# Editing a minibinder against a Hymenobacter PA2169 family protein

The target is a PA2169 family four-helix-bundle protein from Hymenobacter.

Target sequence: MDAKEAQSELNDLIATLKEGQKGYAEAMTDVEDADLKDLFKKYAAQRASYITELEDQMYKLDLKVDTNEGNNTVAGTVHRAFINLKGIVTGKDRHSILAECERGEDHAKEAYENAKKFEGLPSELKSIIDKQAQGVLEAHNEIRDLRDASK

Starting binder sequence: DEEEKEILVKLIDLQQFVQALIRKMNEDPDDASYIEYRIDKLKSYKRQARSLLRRSKDDELKKEIIELIVKIERAIRYLERQLEEARRRQQ

Predicted complex (target, then binder):
């Protein structure tokens, strides 16, 4: 893939991660269950770390990272809110909250499955993407298991 | 208060991005441009934290925002020293 393609695909992946990070940060402030607060804090931090790693790689490759302030897109490129915080954590039970988190994790998992198919990336960036993809899969599975355990 | 809750969520976001950047800045890049990039990111985070501080009316939340600002300022000072050293090496 050429530099413009790589820049666009990496920014889309970062946007997906930012939605997830925001979703977890918002959910952790409103959820009552202490274990879910800790879990959501962990995954918000994971997302921030992954975003930072990708942005560093983009800088090293002389690729432009999108800024939220400059991204008033006519296409409405925000595809999905990760979590509808006001509707999810207010008035919803533990199972419903975790089910919504899993739907958001499905989106992130899909984004990484696509990112693993990127061709012509430097080996360091490919290794970072593969490692992050594994971490997202593990987060998805942990949330699914907690949802299943919550009846 | 919805305003204070929004501020708390943004503070949590900033804390996590600042922590992630600080963890990475302990790697020793010799590239002055890369160090400048990290300083610019920290300055952006500091501007956002200062905005939250001006908005908040909750004294406990203000304390946390001030602590984050101090942490950011220390990180910037560290990187400014690294930047000066990197520039001297390129001469």
């Amino acid at each position: 893939m050429d530099a413009k393609e790589a820049q666009s695909e990496l920014n889309d992946l970062i946007a997906t991660l930012k939605e997830g990070q925001k979703g977890y940060a918002e959910a952790m402030t409103d959820v009552e269950d202490a274990d879910l607060k800790d879990l959501f804090k962990k995954y918000a931090a994971q997302r921030a770390s992954y975003i930072t790693e990708l942005e560093d790689q983009m800088y090293k490759l002389d690729l432009k990272v999108d800024t939220n302030e400059g991204n008033n897109t006519v296409a409405g490129t925000v595809h999905r809110a990760f979590i509808n915080l006001k509707g999810i954590v207010t008035g919803k039970d533990r199972h419903s909250i975790l089910a919504e988190c899993e739907r958001g994790e499905d989106h992130a998992k899909e984004a990484y499955e696509n990112a693993k198919k990127f061709e012509g990336l430097p080996s360091e960036l490919k290794s970072i993407i593969d490692k992050q993809a594994q971490g997202v899969l593990e987060a998805h599975n942990e949330i699914r298991d907690l949802r299943d355990a919550s009846k | 208060d919805e305003e204070e809750k929004e501020i708390l969520v943004k503070l949590i976001d900033l804390q996590q991005f600042v922590q992630a950047l600080i963890r990475k800045m302990n790697e020793d890049p010799d590239d002055a441009s890369y160090i400048e990039y990290r300083i610019d990111k920290l300055k952006s985070y500091k501007r956002q934290a200062r905005s939250l501080l001006r908005r908040s009316k909750d004294d406990e939340l203000k304390k946390e925002i001030i602590e984050l600002i101090v942490k950011i300022e220390r990180a910037i000072r560290y990187l400014e020293r690294q930047l000066e050293e990197a520039r001297r090496r390129q001469q």

All structures and binding effects described here come from computer prediction, not from laboratory measurement.

## 1. Lys5Phe and Lys24Ser

What happens when two lysines on the binder's first helix become phenylalanine and serine?

Prediction: Lys5Phe with Lys24Ser is predicted to diminish binding greatly. Phe5 lies against the target's Asp30 and Lys86 but cannot keep the lysine's salt bridge to Asp30. Ser24 gives up contact with target Thr52 and only grazes Asp56, while binder Val9 loses target Ala25. Either edit could be responsible, and the starting design remains the parent, the best design so far.

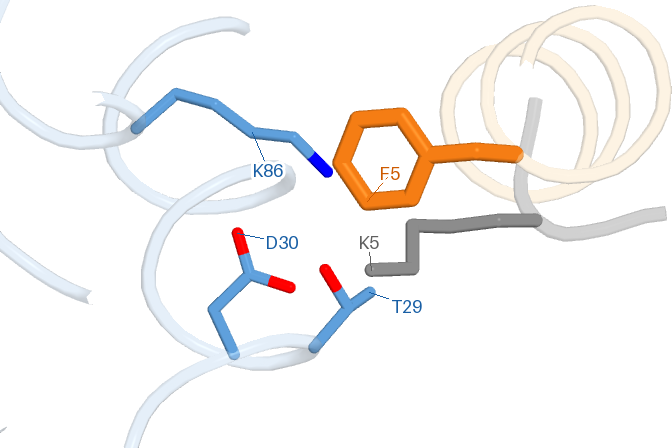
Lys5Phe is shown with target Thr29, Asp30 and Lys86, with the old side chain gray, the new one orange and target residues blue. Throughout, dashed lines are the polar contacts of just the one model drawn; some don't hold up in repeat predictions, and the text doesn't count them.

## 2. Tyr34Gln and Tyr37Trp

How does the binder fare with glutamine and tryptophan replacing two tyrosines on its second helix?

Prediction: The Tyr34Gln, Tyr37Trp mutant is expected to be a weaker binder. Gln34 still hydrogen-bonds to target Asp56 but lacks the tyrosine's packing against Tyr59 and Lys60. Trp37 keeps target Tyr59 and reaches Val65, though the hydrogen bond to Glu55's backbone disappears. Lost packing at position 34 is a plausible cause. Neither edit is kept.

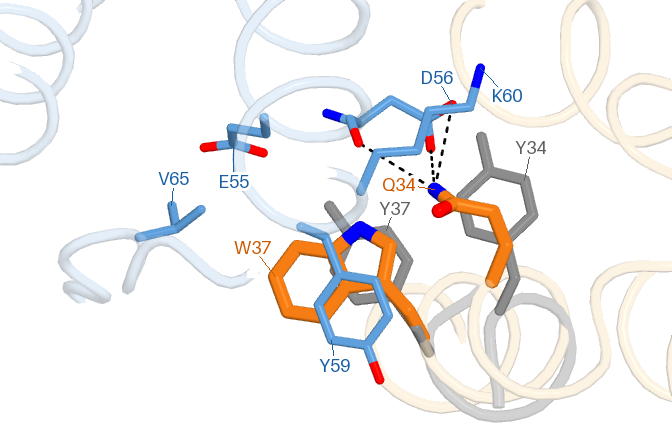
Tyr37Trp and Tyr34Gln are shown with target Glu55, Asp56, Tyr59, Lys60 and Val65.

## 3. Lys5Arg and Tyr37Ile

What follows from arginine at binder position 5 and isoleucine at 37?

Prediction: Together, Lys5Arg and Tyr37Ile are predicted to be severely damaging. Arg5 forms salt bridges with target Glu26 and Asp30, which looks favorable. Ile37 still touches target Tyr59 but has no polar group to bond with Glu55's backbone, and binder Ser33 loses its backbone hydrogen bond to Tyr59. This points toward the isoleucine, without isolating it. The parent stands.

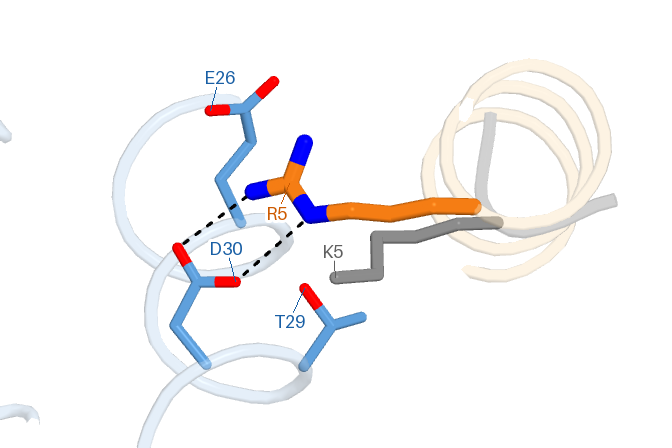
Lys5Arg appears beside target Glu26, Thr29 and Asp30.

## 4. Lys24Glu and Arg38Met

What if one positive binder residue turns negative and another turns neutral?

Prediction: Lys24Glu with Arg38Met is expected to give a much weaker binder. The mutant cannot be placed reliably on the target, so its contacts are unknown. In the parent, Lys24 rests on target Thr52 and Arg38 pairs with Asp56. Removing positive charge and adding a carboxylate near this acidic surface probably works against association. Both edits are dropped.

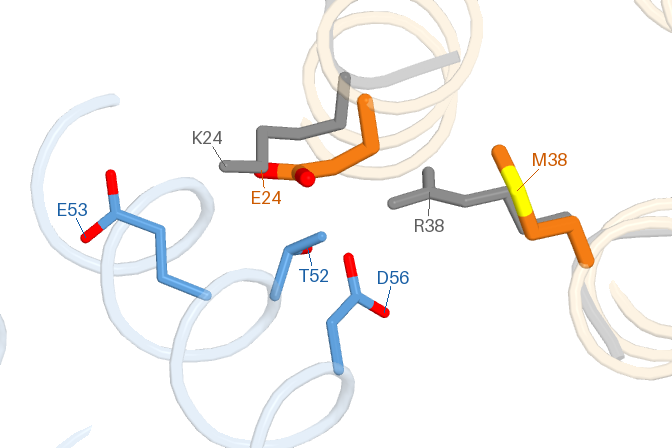
Lys24Glu and Arg38Met are drawn with target Thr52, Glu53 and Asp56.

## 5. Lys5Tyr and Leu21Phe

What do two new aromatic rings on the binder's first helix do?

Prediction: Lys5Tyr and Leu21Phe jointly are predicted to diminish binding. Tyr5 replaces the salt bridge to target Asp30 with a hydrogen bond and also touches Lys86. Binder position 21 has no lasting target contact with either side chain. Elsewhere, binder Arg23 gains a hydrogen bond to target Ser49, but Arg38 loses its salt bridge to target Asp56. The lost charge pairs may outweigh the gains, and the parent is unchanged.

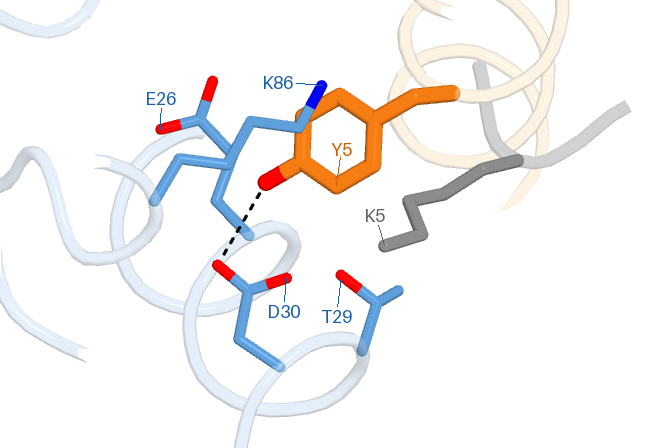
Lys5Tyr is shown among target Glu26, Thr29, Asp30 and Lys86.

## 6. Tyr34Met and Tyr37His

How do methionine and histidine compare with the second helix's two tyrosines?

Prediction: Tyr34Met with Tyr37His is predicted to boost binding. Met34 gives up the hydrogen bond to target Asp56 but lies against Asp56, Tyr59 and Lys60. His37 stays against target Tyr59 and hydrogen-bonds to Asp56, where the tyrosine bonded to Glu55's backbone. A flexible nonpolar chain beside a compact polar ring seems to suit this patch, though the credit cannot be divided. This mutant becomes the parent.

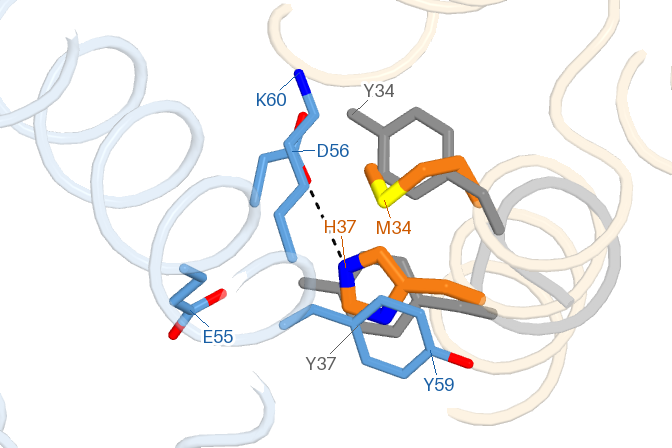
Tyr34Met and Tyr37His are shown with target Glu55, Asp56, Tyr59 and Lys60.

## 7. Leu8Asn

What is the effect of a polar side chain at binder position 8, on the first helix?

Prediction: Leu8Asn is predicted to be tolerated. The leucine rests against target Thr29, whereas the asparagine only brushes it, suggesting that this contact contributes little. With no clear gain, the parent keeps Leu8.

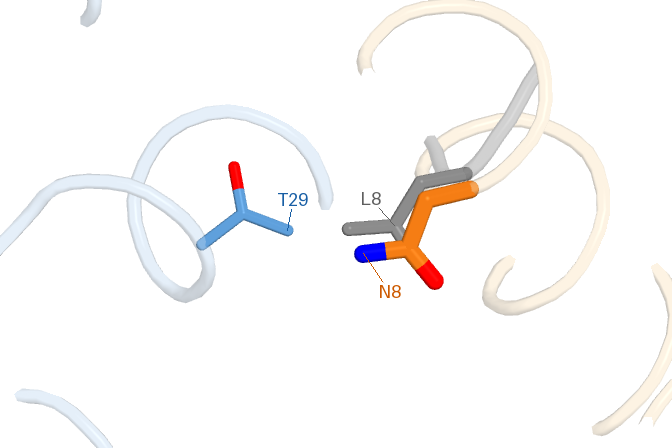
Leu8Asn is drawn next to target Thr29.

## 8. Arg38His

How does histidine compare with arginine at position 38 of the binder's second helix?

Prediction: Arg38His is expected to leave binding about the same. The salt bridge to target Asp56 becomes a hydrogen bond with close packing, and binder Asp28 loses its salt bridge to target Lys60. A hydrogen-bonding partner for Asp56 apparently suffices here. Arg38 is retained.

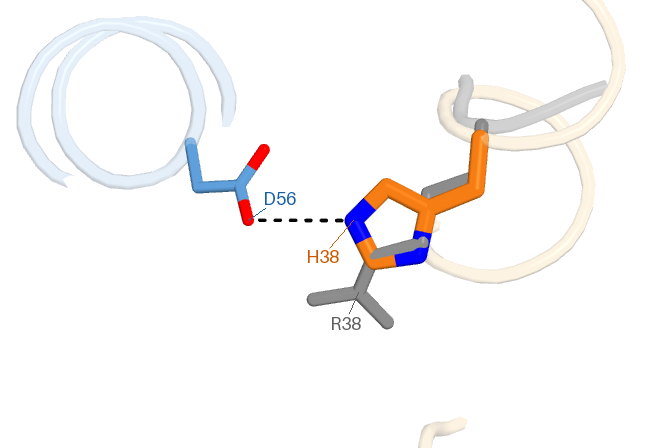
Arg38His is shown with target Asp56.

## 9. Asp13Glu

What comes of lengthening an acidic side chain on the binder's first helix by one carbon?

Prediction: Asp13Glu is predicted to be advantageous. Asp13 touches and hydrogen-bonds to target Gln21. Glu13 remains against Gln21, now with a hydrogen bond involving backbone, and extends to Lys22. Binder Ala20 also settles against target Thr52, although binder Glu27 comes near the like-charged target Asp56. The longer reach probably improves the fit, and this mutant is the new parent.

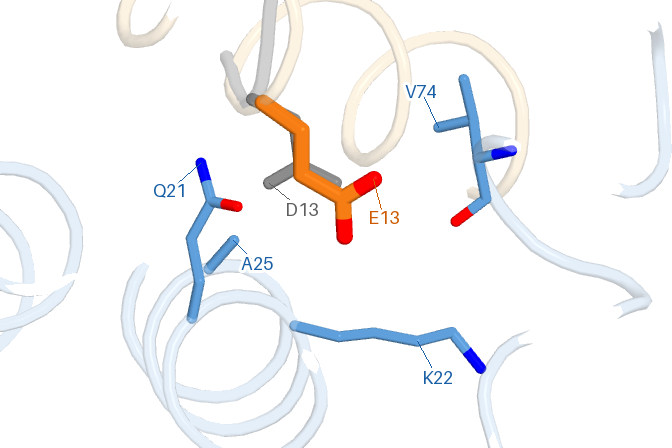
Asp13Glu appears with target Gln21, Lys22, Ala25 and Val74.

## 10. Ile12Ser and Arg47His

What happens with serine at position 12 of the binder's first helix and histidine at 47 of its second?

Prediction: A far weaker binder is expected from Ile12Ser with Arg47His. Ile12 lies against target Ala25 and Met28, which the small serine scarcely reaches. His47 loses the arginine's salt bridge to target Glu69, a loop residue. Binder Glu13 and Gln16 also lose their hydrogen bonds to target Gln21. This suggests that Ile12 helps seat the first helix, although the lost salt bridge may matter too. The edits are discarded.

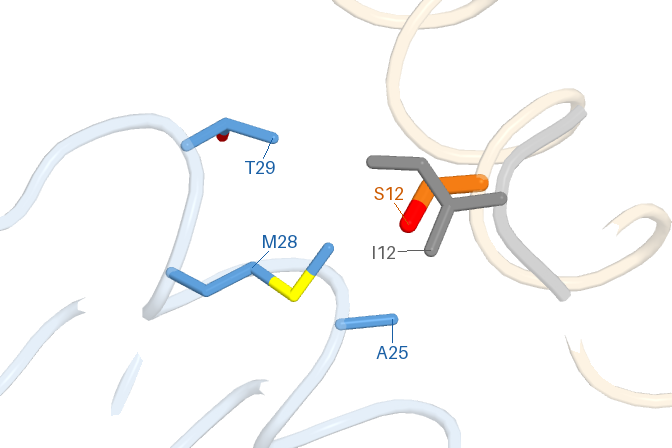
Ile12Ser is shown facing target Ala25, Met28 and Thr29.

## 11. His37Trp

What does tryptophan do at binder position 37 when its neighbor is Met34?

Prediction: His37Trp is predicted to have little effect on binding. Trp37 preserves the hydrogen bond to target Asp56 and the contact with Tyr59, and adds Glu55 and Val65. Binder Ser33, however, loses its backbone hydrogen bond to Tyr59. Tryptophan's acceptability here makes Gln34 the likelier problem in mutant 2, though the backgrounds differ. His37 stays.

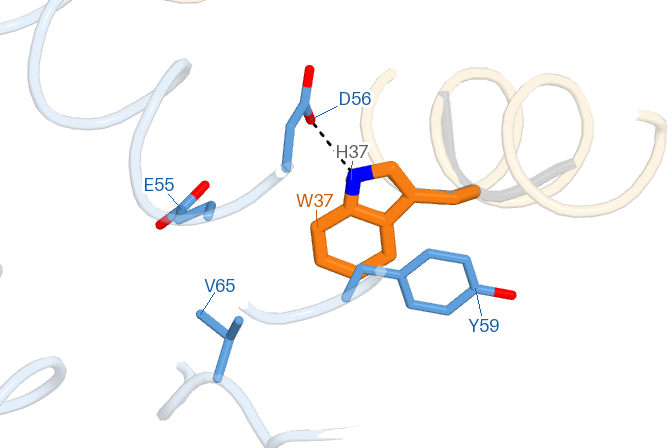
His37Trp is drawn with target Glu55, Asp56, Tyr59 and Val65.

## 12. Arg55Gln

What does removing a positive charge further along the binder's second helix do?

Prediction: Arg55Gln is predicted to be neutral. Neither side chain makes a sustained contact with the target, which probably explains the indifference. The edit is not adopted.

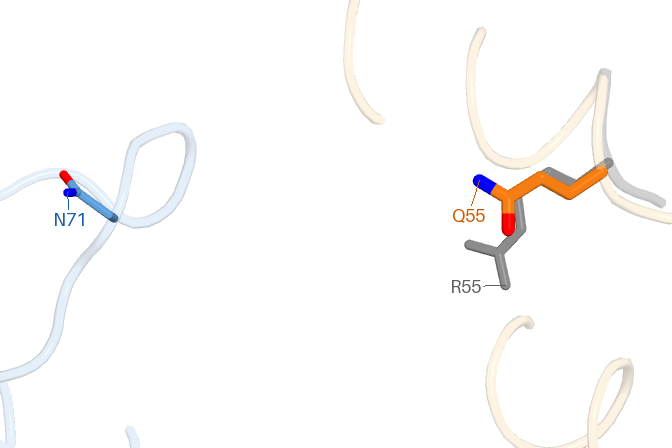
Arg55Gln is shown with target Asn71.

## 13. Leu8Val and Lys24Arg

How do two conservative swaps on the binder's first helix play out?

Prediction: Leu8Val and Lys24Arg together are predicted to be tolerated. Val8 only grazes target Thr29. In the current parent, Lys24 touches target Thr52 and forms a salt bridge with Asp56. Arg24 leaves Thr52 but pairs with both Glu53 and Asp56, so either positive residue appears to suit this acidic patch. The parent carries on unchanged.

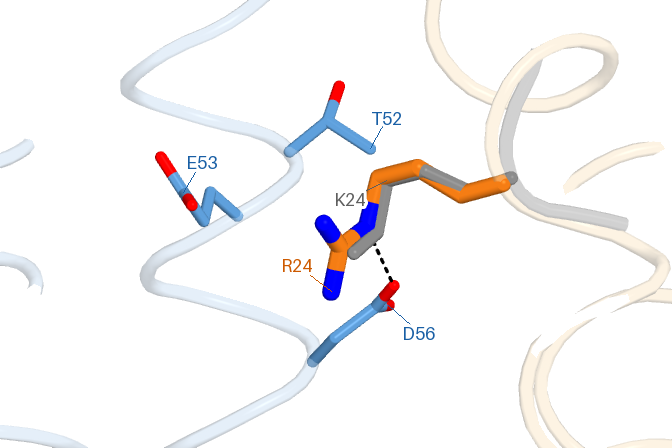
Lys24Arg appears beside target Thr52, Glu53 and Asp56.

## 14. Leu8Thr and Glu13Arg

What if binder position 8 becomes threonine while position 13 reverses its charge?

Prediction: Leu8Thr with Glu13Arg is expected to bind about as well as the parent. Thr8 makes only slight contact with target Thr29. Arg13 hydrogen-bonds to target Gln21, keeps Lys22 and adds Ala25, while binder Lys41 loses its salt bridge to target Asp56. Length and hydrogen bonding thus seem more important than charge at position 13. Neither edit is carried forward.

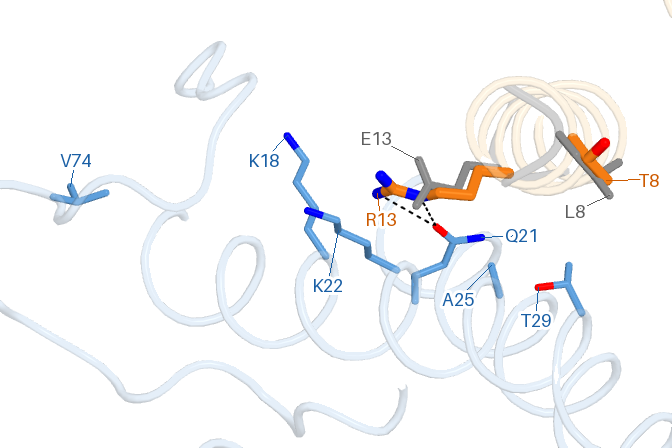
Glu13Arg and Leu8Thr are shown with target Lys18, Gln21, Lys22, Ala25, Thr29 and Val74.

## 15. Lys10Arg

What changes when another lysine on the binder's first helix becomes arginine?

Prediction: Lys10Arg leaves predicted binding essentially unchanged. The charge is conserved, and neither residue engages the target consistently. Lys10 remains.

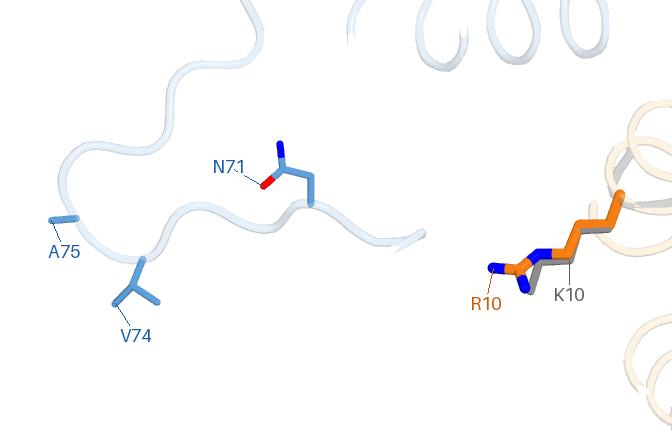
Lys10Arg is drawn with target Asn71, Val74 and Ala75.

## 16. Ser44Phe and Arg55Tyr

What do aromatic rings do at positions 44 and 55 of the binder's second helix?

Prediction: Ser44Phe with Arg55Tyr is predicted neither to boost nor to diminish binding appreciably. Ser44 just brushes target Glu69, and neither new ring finds a lasting partner on the target. Binder Lys41 again loses its salt bridge to target Asp56, apparently at little cost. The parent is retained.

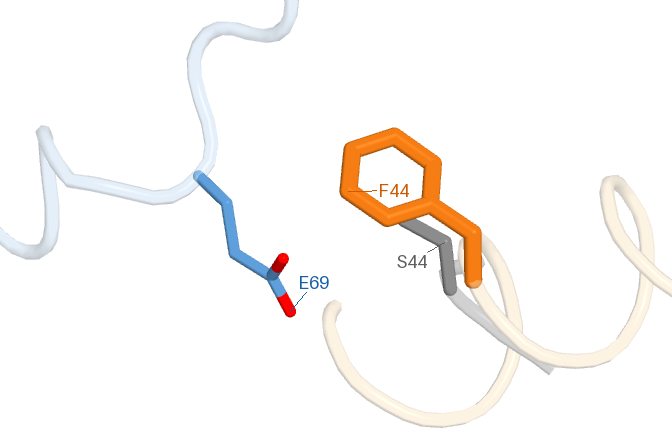
Ser44Phe is shown with target Glu69.

## 17. Met34Phe and His37Arg

How do phenylalanine and arginine fare at binder positions 34 and 37?

Prediction: The combination of Met34Phe and His37Arg is predicted to be damaging. Phe34 touches target Asp56 and Tyr59 but loses Lys60. Arg37 stays against target Tyr59, forms a salt bridge with Asp56 and hydrogen-bonds to Glu55's backbone. On the first helix, binder Ala20 loses target Thr52 and Lys24 no longer nestles against Asp56. The new polar bonds may not repay the lost packing, and both edits are set aside.

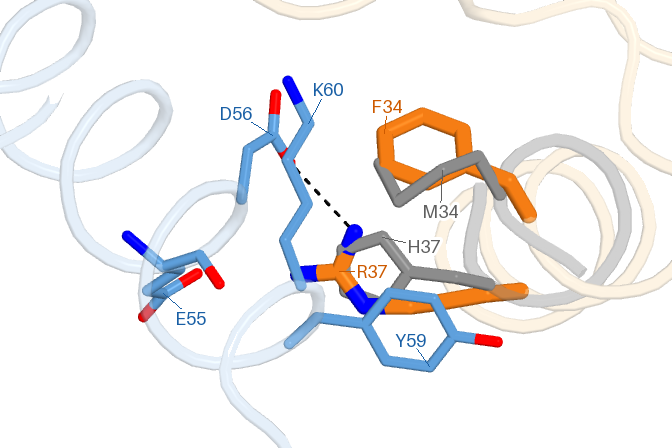
Met34Phe and His37Arg appear with target Glu55, Asp56, Tyr59 and Lys60.

## 18. Gln16Asp and Ser44Tyr

What results from aspartate at position 16 of the binder's first helix and tyrosine at 44 of its second?

Prediction: Gln16Asp with Ser44Tyr is predicted to be tolerated. The shorter Asp16 keeps target Ala45 but loses Ala44 and the hydrogen bond to Gln21. Tyr44 makes no persistent target contact. Binder Lys24 gains contact with target Glu53, and Glu27 is no longer close to the like-charged target Asp56, which may offset the losses. The parent stays.

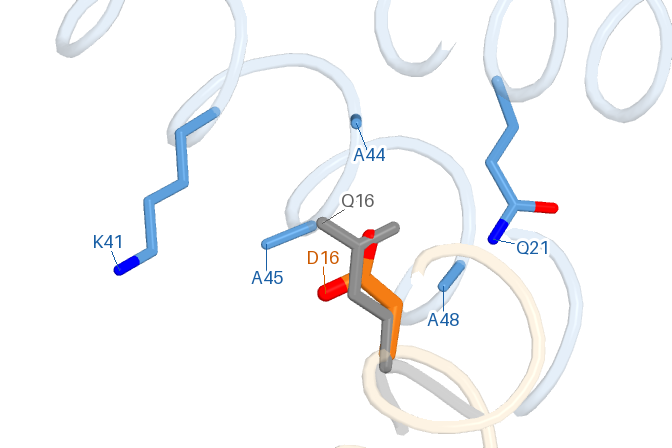
Gln16Asp is shown with target Gln21, Lys41, Ala44, Ala45 and Ala48.

## What does this target want from a binder?

The best design is mutant 9, carrying Asp13Glu, Tyr34Met and Tyr37His. It is expected to be a much stronger binder than the starting design, and its interface is modelled with confidence.

Final binder sequence: DEEEKEILVKLIELQQFVQALIRKMNEDPDDASMIEHRIDKLKSYKRQARSLLRRSKDDELKKEIIELIVKIERAIRYLERQLEEARRRQQ

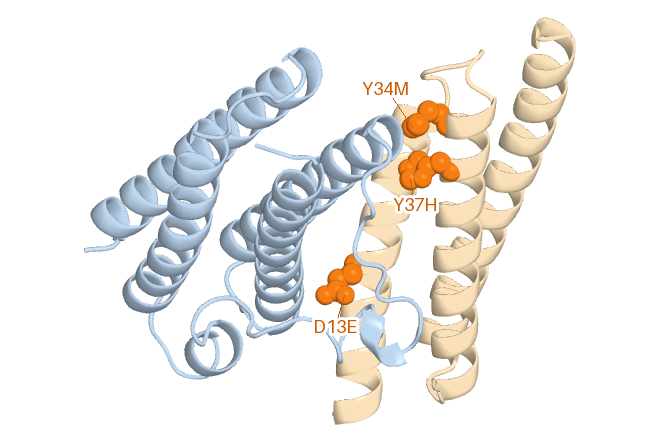
The whole final complex is shown with the target pale blue, the binder pale orange and side chains that differ from the start as orange spheres.

On the binder's first helix, the predictions favor nonpolar bulk at position 12, against target Ala25 and Met28, and a long hydrogen-bonding side chain at 13, reaching target Gln21 and Lys22. Binder Val9 and Phe17 also line this face, but neither is varied.

Around the target's Tyr59, they favor methionine at binder position 34, which also covers target Asp56 and Lys60. Beside it, position 37 suits a ring that can hydrogen-bond to Asp56, either histidine or tryptophan.

The target's acidic residues appear to prefer positive or hydrogen-bonding partners: lysine at binder position 5 for Asp30, lysine or arginine at 24 for the Glu53 and Asp56 patch, arginine or histidine at 38 for Asp56, and arginine at 47 for Glu69. Binder positions 8, 10, 16, 44 and 55 accept the substitutions tried without clear benefit.

The predictions argue against shrinking Ile12, stripping positive charge from positions 5, 24 or 47, putting methionine at 38 or isoleucine at 37, and giving up position 34's contact with target Lys60. Each warning comes from paired edits, so the share of any single residue remains an inference.